Client: The target is the transcription elongation factor GreAB from Bacteroidota: MEDNIKITDLDYARLYNLLNRSKKTKTEELRNITVLENEIRRAERVDPKEISPDIVTMNSQVEVVDLDTSKSMVIKLVYPGDADFRYGKVSILSLLGSALLGYKVGSIVSFGAPLGKKEMIIKNIIYQPESNGEYSI

The starting nanobody, numbered sequentially along its chain, is: EVQLVESGGGLVQPGGSLRLSCAASGFTLGSGSSSWVRQAPGKGLEWIGRIKADGITNYNPSLKSLVTISRDNSKNTLYLQMNSLRAEDTATYYCARGSDESPFRHYWGQGTTVTVSS

Predicted complex (target, then binder):
């Protein structure tokens, strides 16, 4: 009953290369890299011009809600080189970032944290590059 | 193998009450967190609330006074009690449960439809 995530062909190609490089150099994030790699391997691949506007893609800006606290936060899901906590730019290789890719608005996502499993809901996509004609970022 | 099946939907008059059920098979429901989510026609998914393995509940603040979530571990079944139903509560109602095998994924049922109409 689990649906595979949806990912654009471009994001797939970029993430495939990123994850292969990262497995060789980033031991701290290895668990997330392995889980994300499995999710991408089984993902439904979609043309960037055809992906639904309610799916989280790379460089999307999303609002998420913590199910324990009901507090919302706005983040942008980025490649690691663009990560910057001061502007809410969360790396795809982070615990939170790796859990968001390819899920639609309204999805409940979870990720393992040192103190236990966290659950969040994707409340809104504020900006999706593909919905705004940006197919190469 | 792993299944969630919602039931109890149907036609109900405004002001009425309804209890929905979500029967789980292939896993132990009470060992993890379970949620109710709904989708009104032509609209997006709206989270209603969840119950954790320890029994703690959290609700969407906008729905908190109208709904109660409970779980019967002996029947491996999740419940949603809805009161004072309104036309805007017309929706397909789904249960969702975090996967024991995948840290990111949730299992979802097929949904049960509630129509609030005179």
């Amino acid at each position: 009953m689990e649906d595979n995530i949806k990912i654009t062909d471009l994001d797939y190609a970029r993430l495939y290369n990123l994850l292969n490089r990262s497995k060789k150099t980033k031991t701290e994030e290895l668990r997330n890299i392995t889980v994300l790699e499995n999710e991408i391997r089984r993902a439904e691949r979609v043309d960037p011009k055809e992906i639904s506007p309610d799916i989280v893609t790379m460089n999307s800006q999303v609002e998420v809600v913590d199910l324990d606290t009901s507090k919302s936060m706005v983040i942008k899901l980025v490649y690691p080189g663009d990560a910057d906590f001061r502007y809410g730019k969360v790396s795809i290789l982070s615990l939170l970032g790796s859990a968001l890719l390819g899920y639609k608005v309204g999805s409940i996502v979870s990720f393992g944290a040192p103190l236990g499993k966290k659950e969040m809901i994707i409340k809104n996509i504020i900006y999706q590059p593909e919905s705004n004609g940006e197919y190469s970022i | 193998e792993v299944q969630l099946v919602e039931s109890g939907g149907g036609l109900v008059q405004p002001g009425g009450s309804l209890r929905l059920s979500c029967a789980a098979s292939g896993f132990t429901l009470g060992s993890g967190s379970s949620s109710w989510v709904r989708q009104a026609p032509g609209k997006g998914l709206e989270w209603i609330g969840r119950i954790k393995a320890d029994g703690i509940t959290n609700y969407n603040p906008s729905l908190k006074s109208l709904v109660t979530i409970s779980r019967d571990n002996s029947k491996n079944t999740l419940y949603l009690q809805m009161n004072s139903l309104r036309a805007e509560d017309t929706a397909t109602y789904y249960c969702a449960r975090g996967s024991d095998e995948s840290p990111f994924r949730h299992y979802w049922g097929q949904g049960t439809t509630v129509t609030v109409s005179s």

Consultant: All the structures and binding outcomes here are computed predictions, and none has been measured.

Client: Assuming the binder's S33->K mutant were built, would it beat the starting design, our first template?

Consultant: Probably not; it is predicted to fall short. S33 in CDR1 hydrogen-bonds to the target's E119. Lysine might seem a natural partner for that acid, but the mutant has no reliable bound structure, so perhaps the long side chain fits poorly.

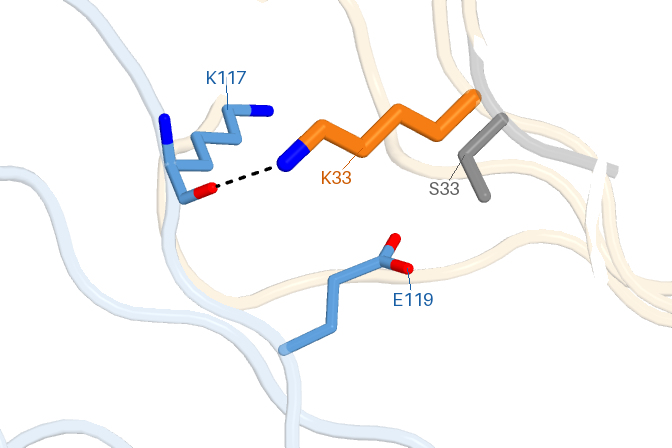
S33->K near the target's K117 and E119, with the old side chain gray, the new one orange and target residues blue. These views use one predicted model apiece and draw its polar contacts as dashes; the text follows the consensus of the predictions, so the two can differ.

Client: After S35->T with N58->D, does the binder attach better?

Consultant: No, it is predicted to attach far less well. S35 in CDR1 only grazes the target's I108, and N58 in CDR2 its L67 and D68. Aspartate could repel D68, but the mutant's placement is uncertain, and neither replacement can be blamed alone.

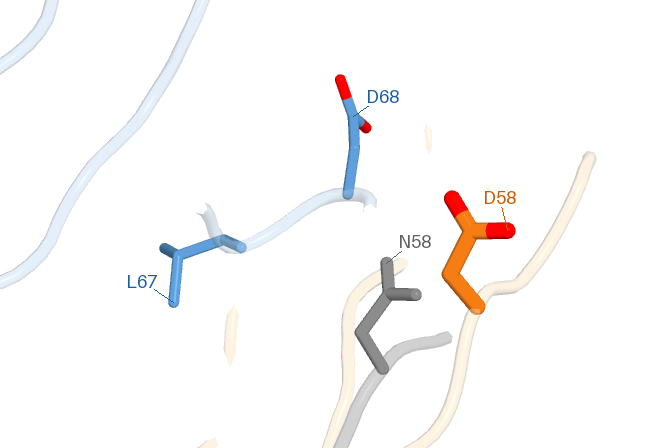
N58->D beside the target's L67 and D68.

Client: Relative to the template, would P103->Q with R105->H raise or lower binding?

Consultant: Lower it, by prediction. In CDR3, P103 rests on the target's V35 and makes a backbone hydrogen bond to its S110, while R105 forms salt bridges with the target's E2 and E39. No dependable complex emerges. Glutamine may loosen the loop, and a mostly neutral histidine would poorly replace arginine's charge.

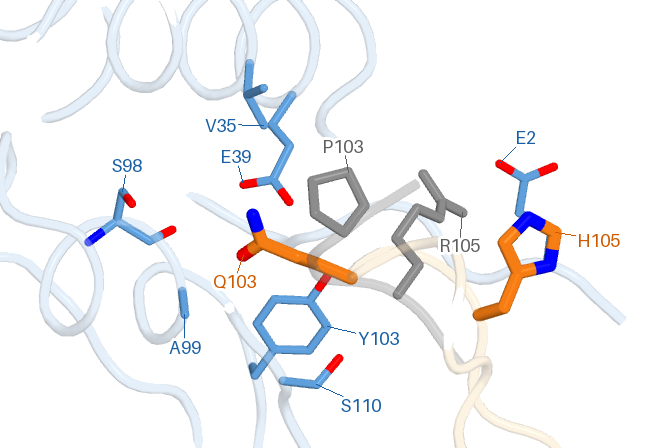
P103->Q and R105->H with the target's E2, V35, E39 and S110.

Client: What would you anticipate from P103->Q with H106->F?

Consultant: A decline in predicted binding. H106 in CDR3 lies against the target's I108 and V109, hydrogen-bonding to the I108 backbone and to E119. Phenylalanine keeps a ring but lacks the polar nitrogens. The new contacts are unresolved, and losing proline may contribute too.

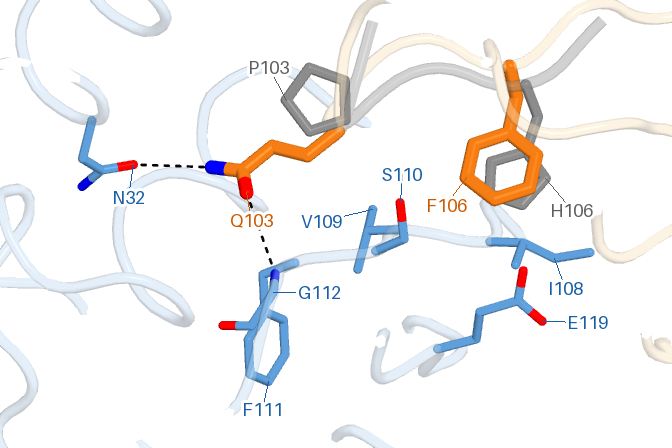
P103->Q and H106->F with the target's I108, V109, S110 and E119.

Client: Which direction does binding move with N58->Y?

Consultant: Sharply downward, as modelled. N58 merely brushes the target's L67 and D68, so lost contacts hardly explain it. There may be no room for a large ring, though no trustworthy structure confirms this.

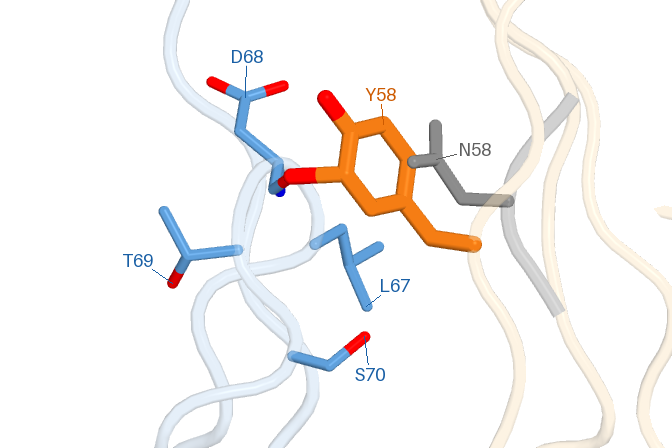
N58->Y near the target's L67, D68, T69 and S70.

Client: If R105->W were built, would it beat the template?

Consultant: No, it is expected to fall far short. Tryptophan offers bulk but cannot reproduce arginine's salt bridges to the target's E2 and E39, which may be why the mutant finds no convincing fit.

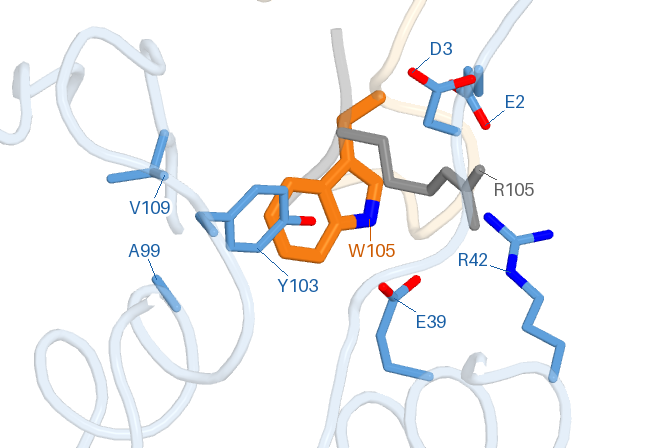
R105->W laid onto the template's pose, near the target's E2, E39 and R42.

Client: Does the binder attach better after R105->S?

Consultant: No, predicted attachment is much weaker, with no settled orientation. Serine gives up both charge and reach toward the target's acids. Since large and small replacements both suffer, size alone seems not to be the issue.

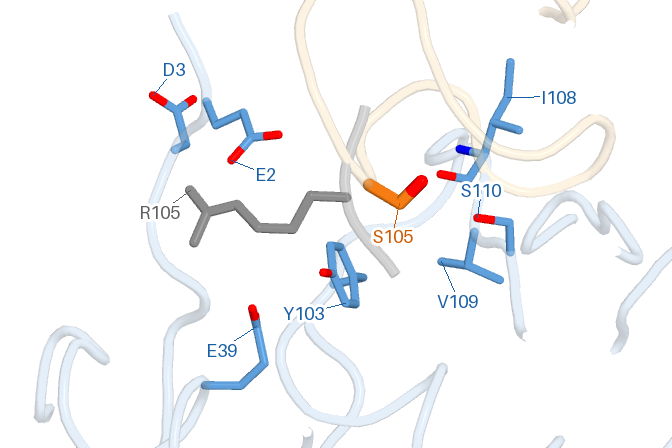
R105->S laid onto the template's pose, near the target's E2, D3 and E39.

Client: Would A96->E with R105->W raise or lower binding?

Consultant: Lower it greatly, the prediction says. A96, at the base of CDR3, scarcely meets the target's I108. The mutant cannot be placed reliably, and since R105->W alone already does badly, the glutamate's effect is unknown.

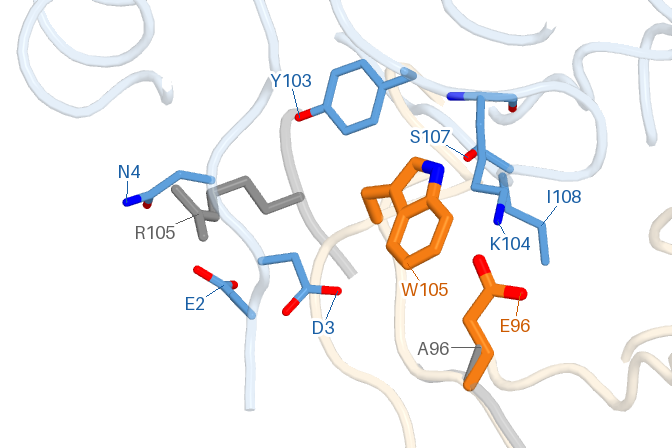
A96->E and R105->W laid onto the template's pose, near the target's E2, D3 and I108.

Client: What outcome would you anticipate from S31->D with F104->R?

Consultant: A predicted improvement, so this becomes the template. F104 in CDR3 sits against the target's V35, E39, S98, A99 and Y103. Arginine keeps most of that packing, adds hydrogen bonds to the target's N32 and S98, and bonds through its own backbone to Y103, suggesting that this pocket welcomes polar groups. The binder's R105 and W108 also gain packing on the target's D3 and M1, respectively. Position 31 in CDR1 makes no lasting contact before or after, but the two replacements' contributions are not separated.

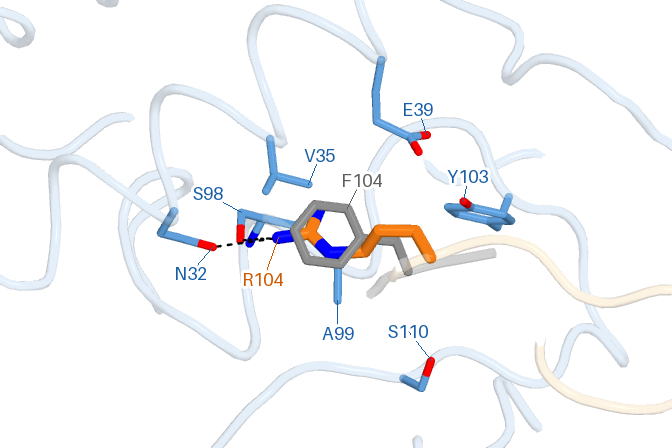
F104->R among the target's N32, V35, E39, S98, A99 and Y103.

Client: Which way does binding move with R105->N?

Consultant: Steeply downward, in the prediction. In this template, R105 forms a salt bridge with the target's D3 and a hydrogen bond with its N4. The mutant has no clear binding arrangement; asparagine is polar, but probably lacks the necessary length and charge.

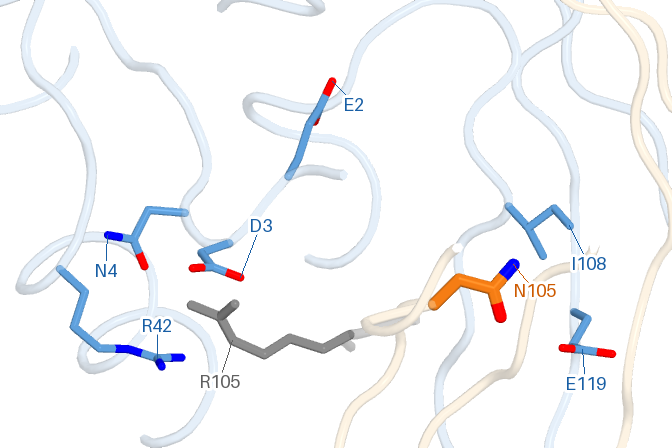
R105->N laid onto the template's pose, near the target's E2, D3, N4 and R42.

Client: Assuming K52->H were built, would it outdo the template?

Consultant: No, its computed binding falls far short. K52 in CDR2 forms a salt bridge with the target's D68. Histidine's contacts are uncertain, but a shorter, largely uncharged side chain would likely lose that pairing.

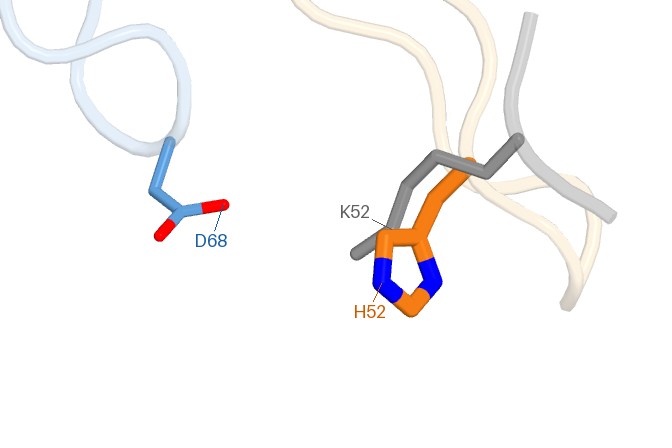
K52->H beside the target's D68.

Client: After R50->V with H106->Y, is attachment better?

Consultant: No, it is predicted to be far worse. R50 in CDR2 leans on the target's L67 and bridges its D68 and E119, charge pairings that valine cannot make. Tyrosine might also disturb H106's hydrogen bond to the target's I108 backbone. No reliable structure results, and either replacement could be responsible.

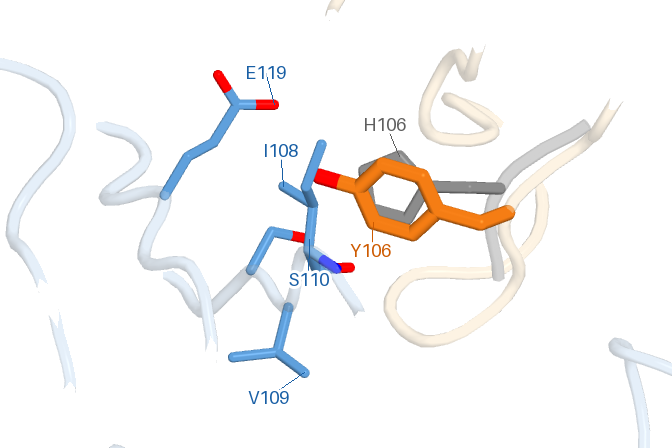
H106->Y with the target's I108, V109, S110 and E119.

Client: Would R104->H be expected to raise or lower binding?

Consultant: Raise it, by prediction, and this mutant is the new template. Histidine gives up arginine's hydrogen bond to the target's N32 but stays against V35 and A99, reaches F111 and bonds to the S110 backbone. The binder's R105 also regains packing on the target's E39. A compact polar ring seems to suit this partly hydrophobic pocket.

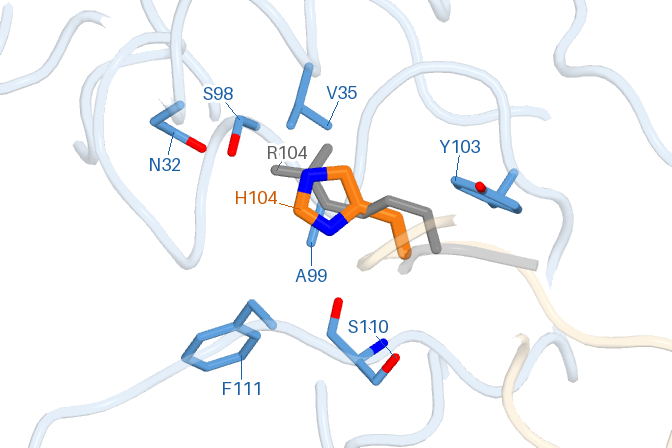
R104->H among the target's N32, V35, A99, S110 and F111.

Client: What would you anticipate with R50->N and H104->Q together?

Consultant: A large decline in modelled binding, with no credible complex. Asparagine cannot keep R50's salt bridges to the target's D68 and E119, and glutamine lacks the ring that meets its F111. Both mutants lacking R50 fare badly, though neither isolates it.

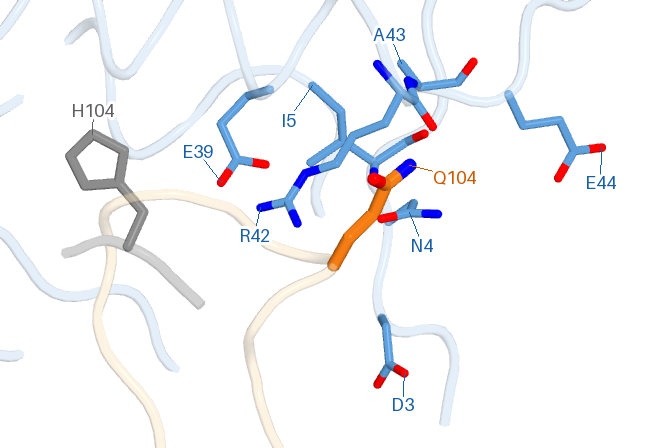
H104->Q laid onto the template's pose, with the target's D3, N4, E39 and R42.

Client: Which direction does binding move with S35->N?

Consultant: Nowhere; predicted binding stays about flat, and the template keeps S35. Where serine only skims the target's I108, asparagine packs against it and hydrogen-bonds to E119. Added contacts do not guarantee a gain, perhaps because burying an amide costs its bonds to water.

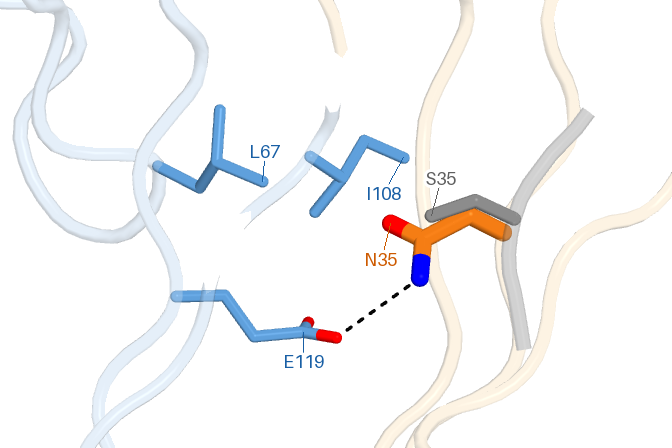
S35->N near the target's L67, I108 and E119.

Client: Would an H104->T mutant beat the template?

Consultant: Probably not; it is predicted to bind less well. Threonine keeps the target's A99 but loses V35, F111 and the S110 hydrogen bond, likely underfilling the pocket. Elsewhere, the binder's S99 gains a backbone hydrogen bond to the target's K117, while R105 loses its packing on the target's D3.

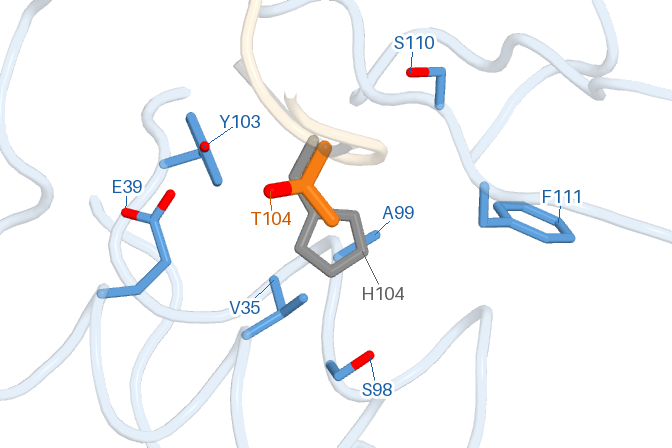
H104->T among the target's V35, A99, S110 and F111.

Client: Does the binder attach better after S33->H?

Consultant: Yes, it is predicted to attach better, and the replacement is kept. Serine's hydrogen bond to the target's E119 gives way to packing against that residue and a hydrogen bond to the target's K117 backbone. The compact ring may fit where the flexible, charged lysine does not.

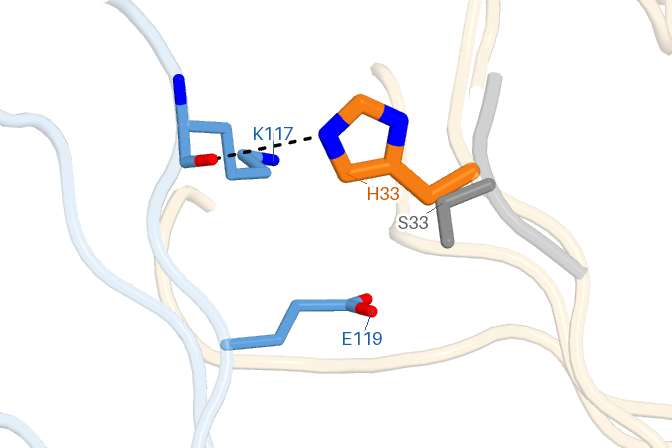
S33->H beside the target's K117 and E119.

Client: Which design is best overall?

Consultant: The one carrying S31->D, S33->H and F104->H relative to the start. Its predicted binding is far better than the starting design's, and its interface is modelled with confidence: EVQLVESGGGLVQPGGSLRLSCAASGFTLGDGHSSWVRQAPGKGLEWIGRIKADGITNYNPSLKSLVTISRDNSKNTLYLQMNSLRAEDTATYYCARGSDESPHRHYWGQGTTVTVSS

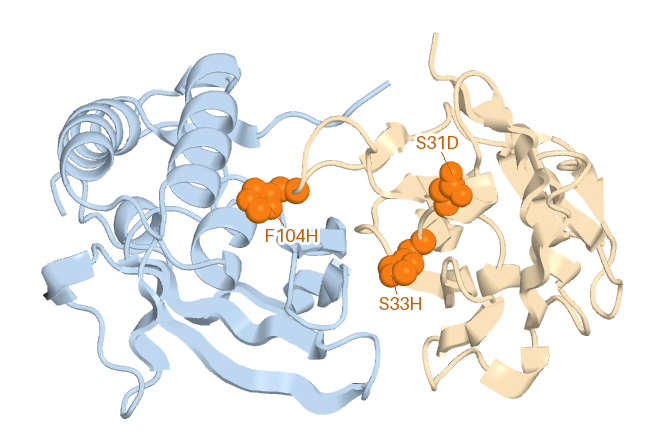
The whole final complex, with the target pale blue, the binder pale orange and side chains that differ from the start as orange spheres.

Client: What does this target want from a binder?

Consultant: The predictions favor long, positive side chains facing its acids: binder R105 toward E2, D3 and E39, K52 toward D68, and probably R50 toward D68 and E119. They also favor polar rings that both pack and hydrogen-bond, with histidine at binder positions 33 and 104, and tentatively 106. The binder's P103 rests on the target's V35, and framework W47 covers the target's L67, I108 and I121, though neither is varied alone.

They argue against removing those positive charges, and against lysine at binder position 33, tyrosine at 58 or a small side chain such as threonine at 104.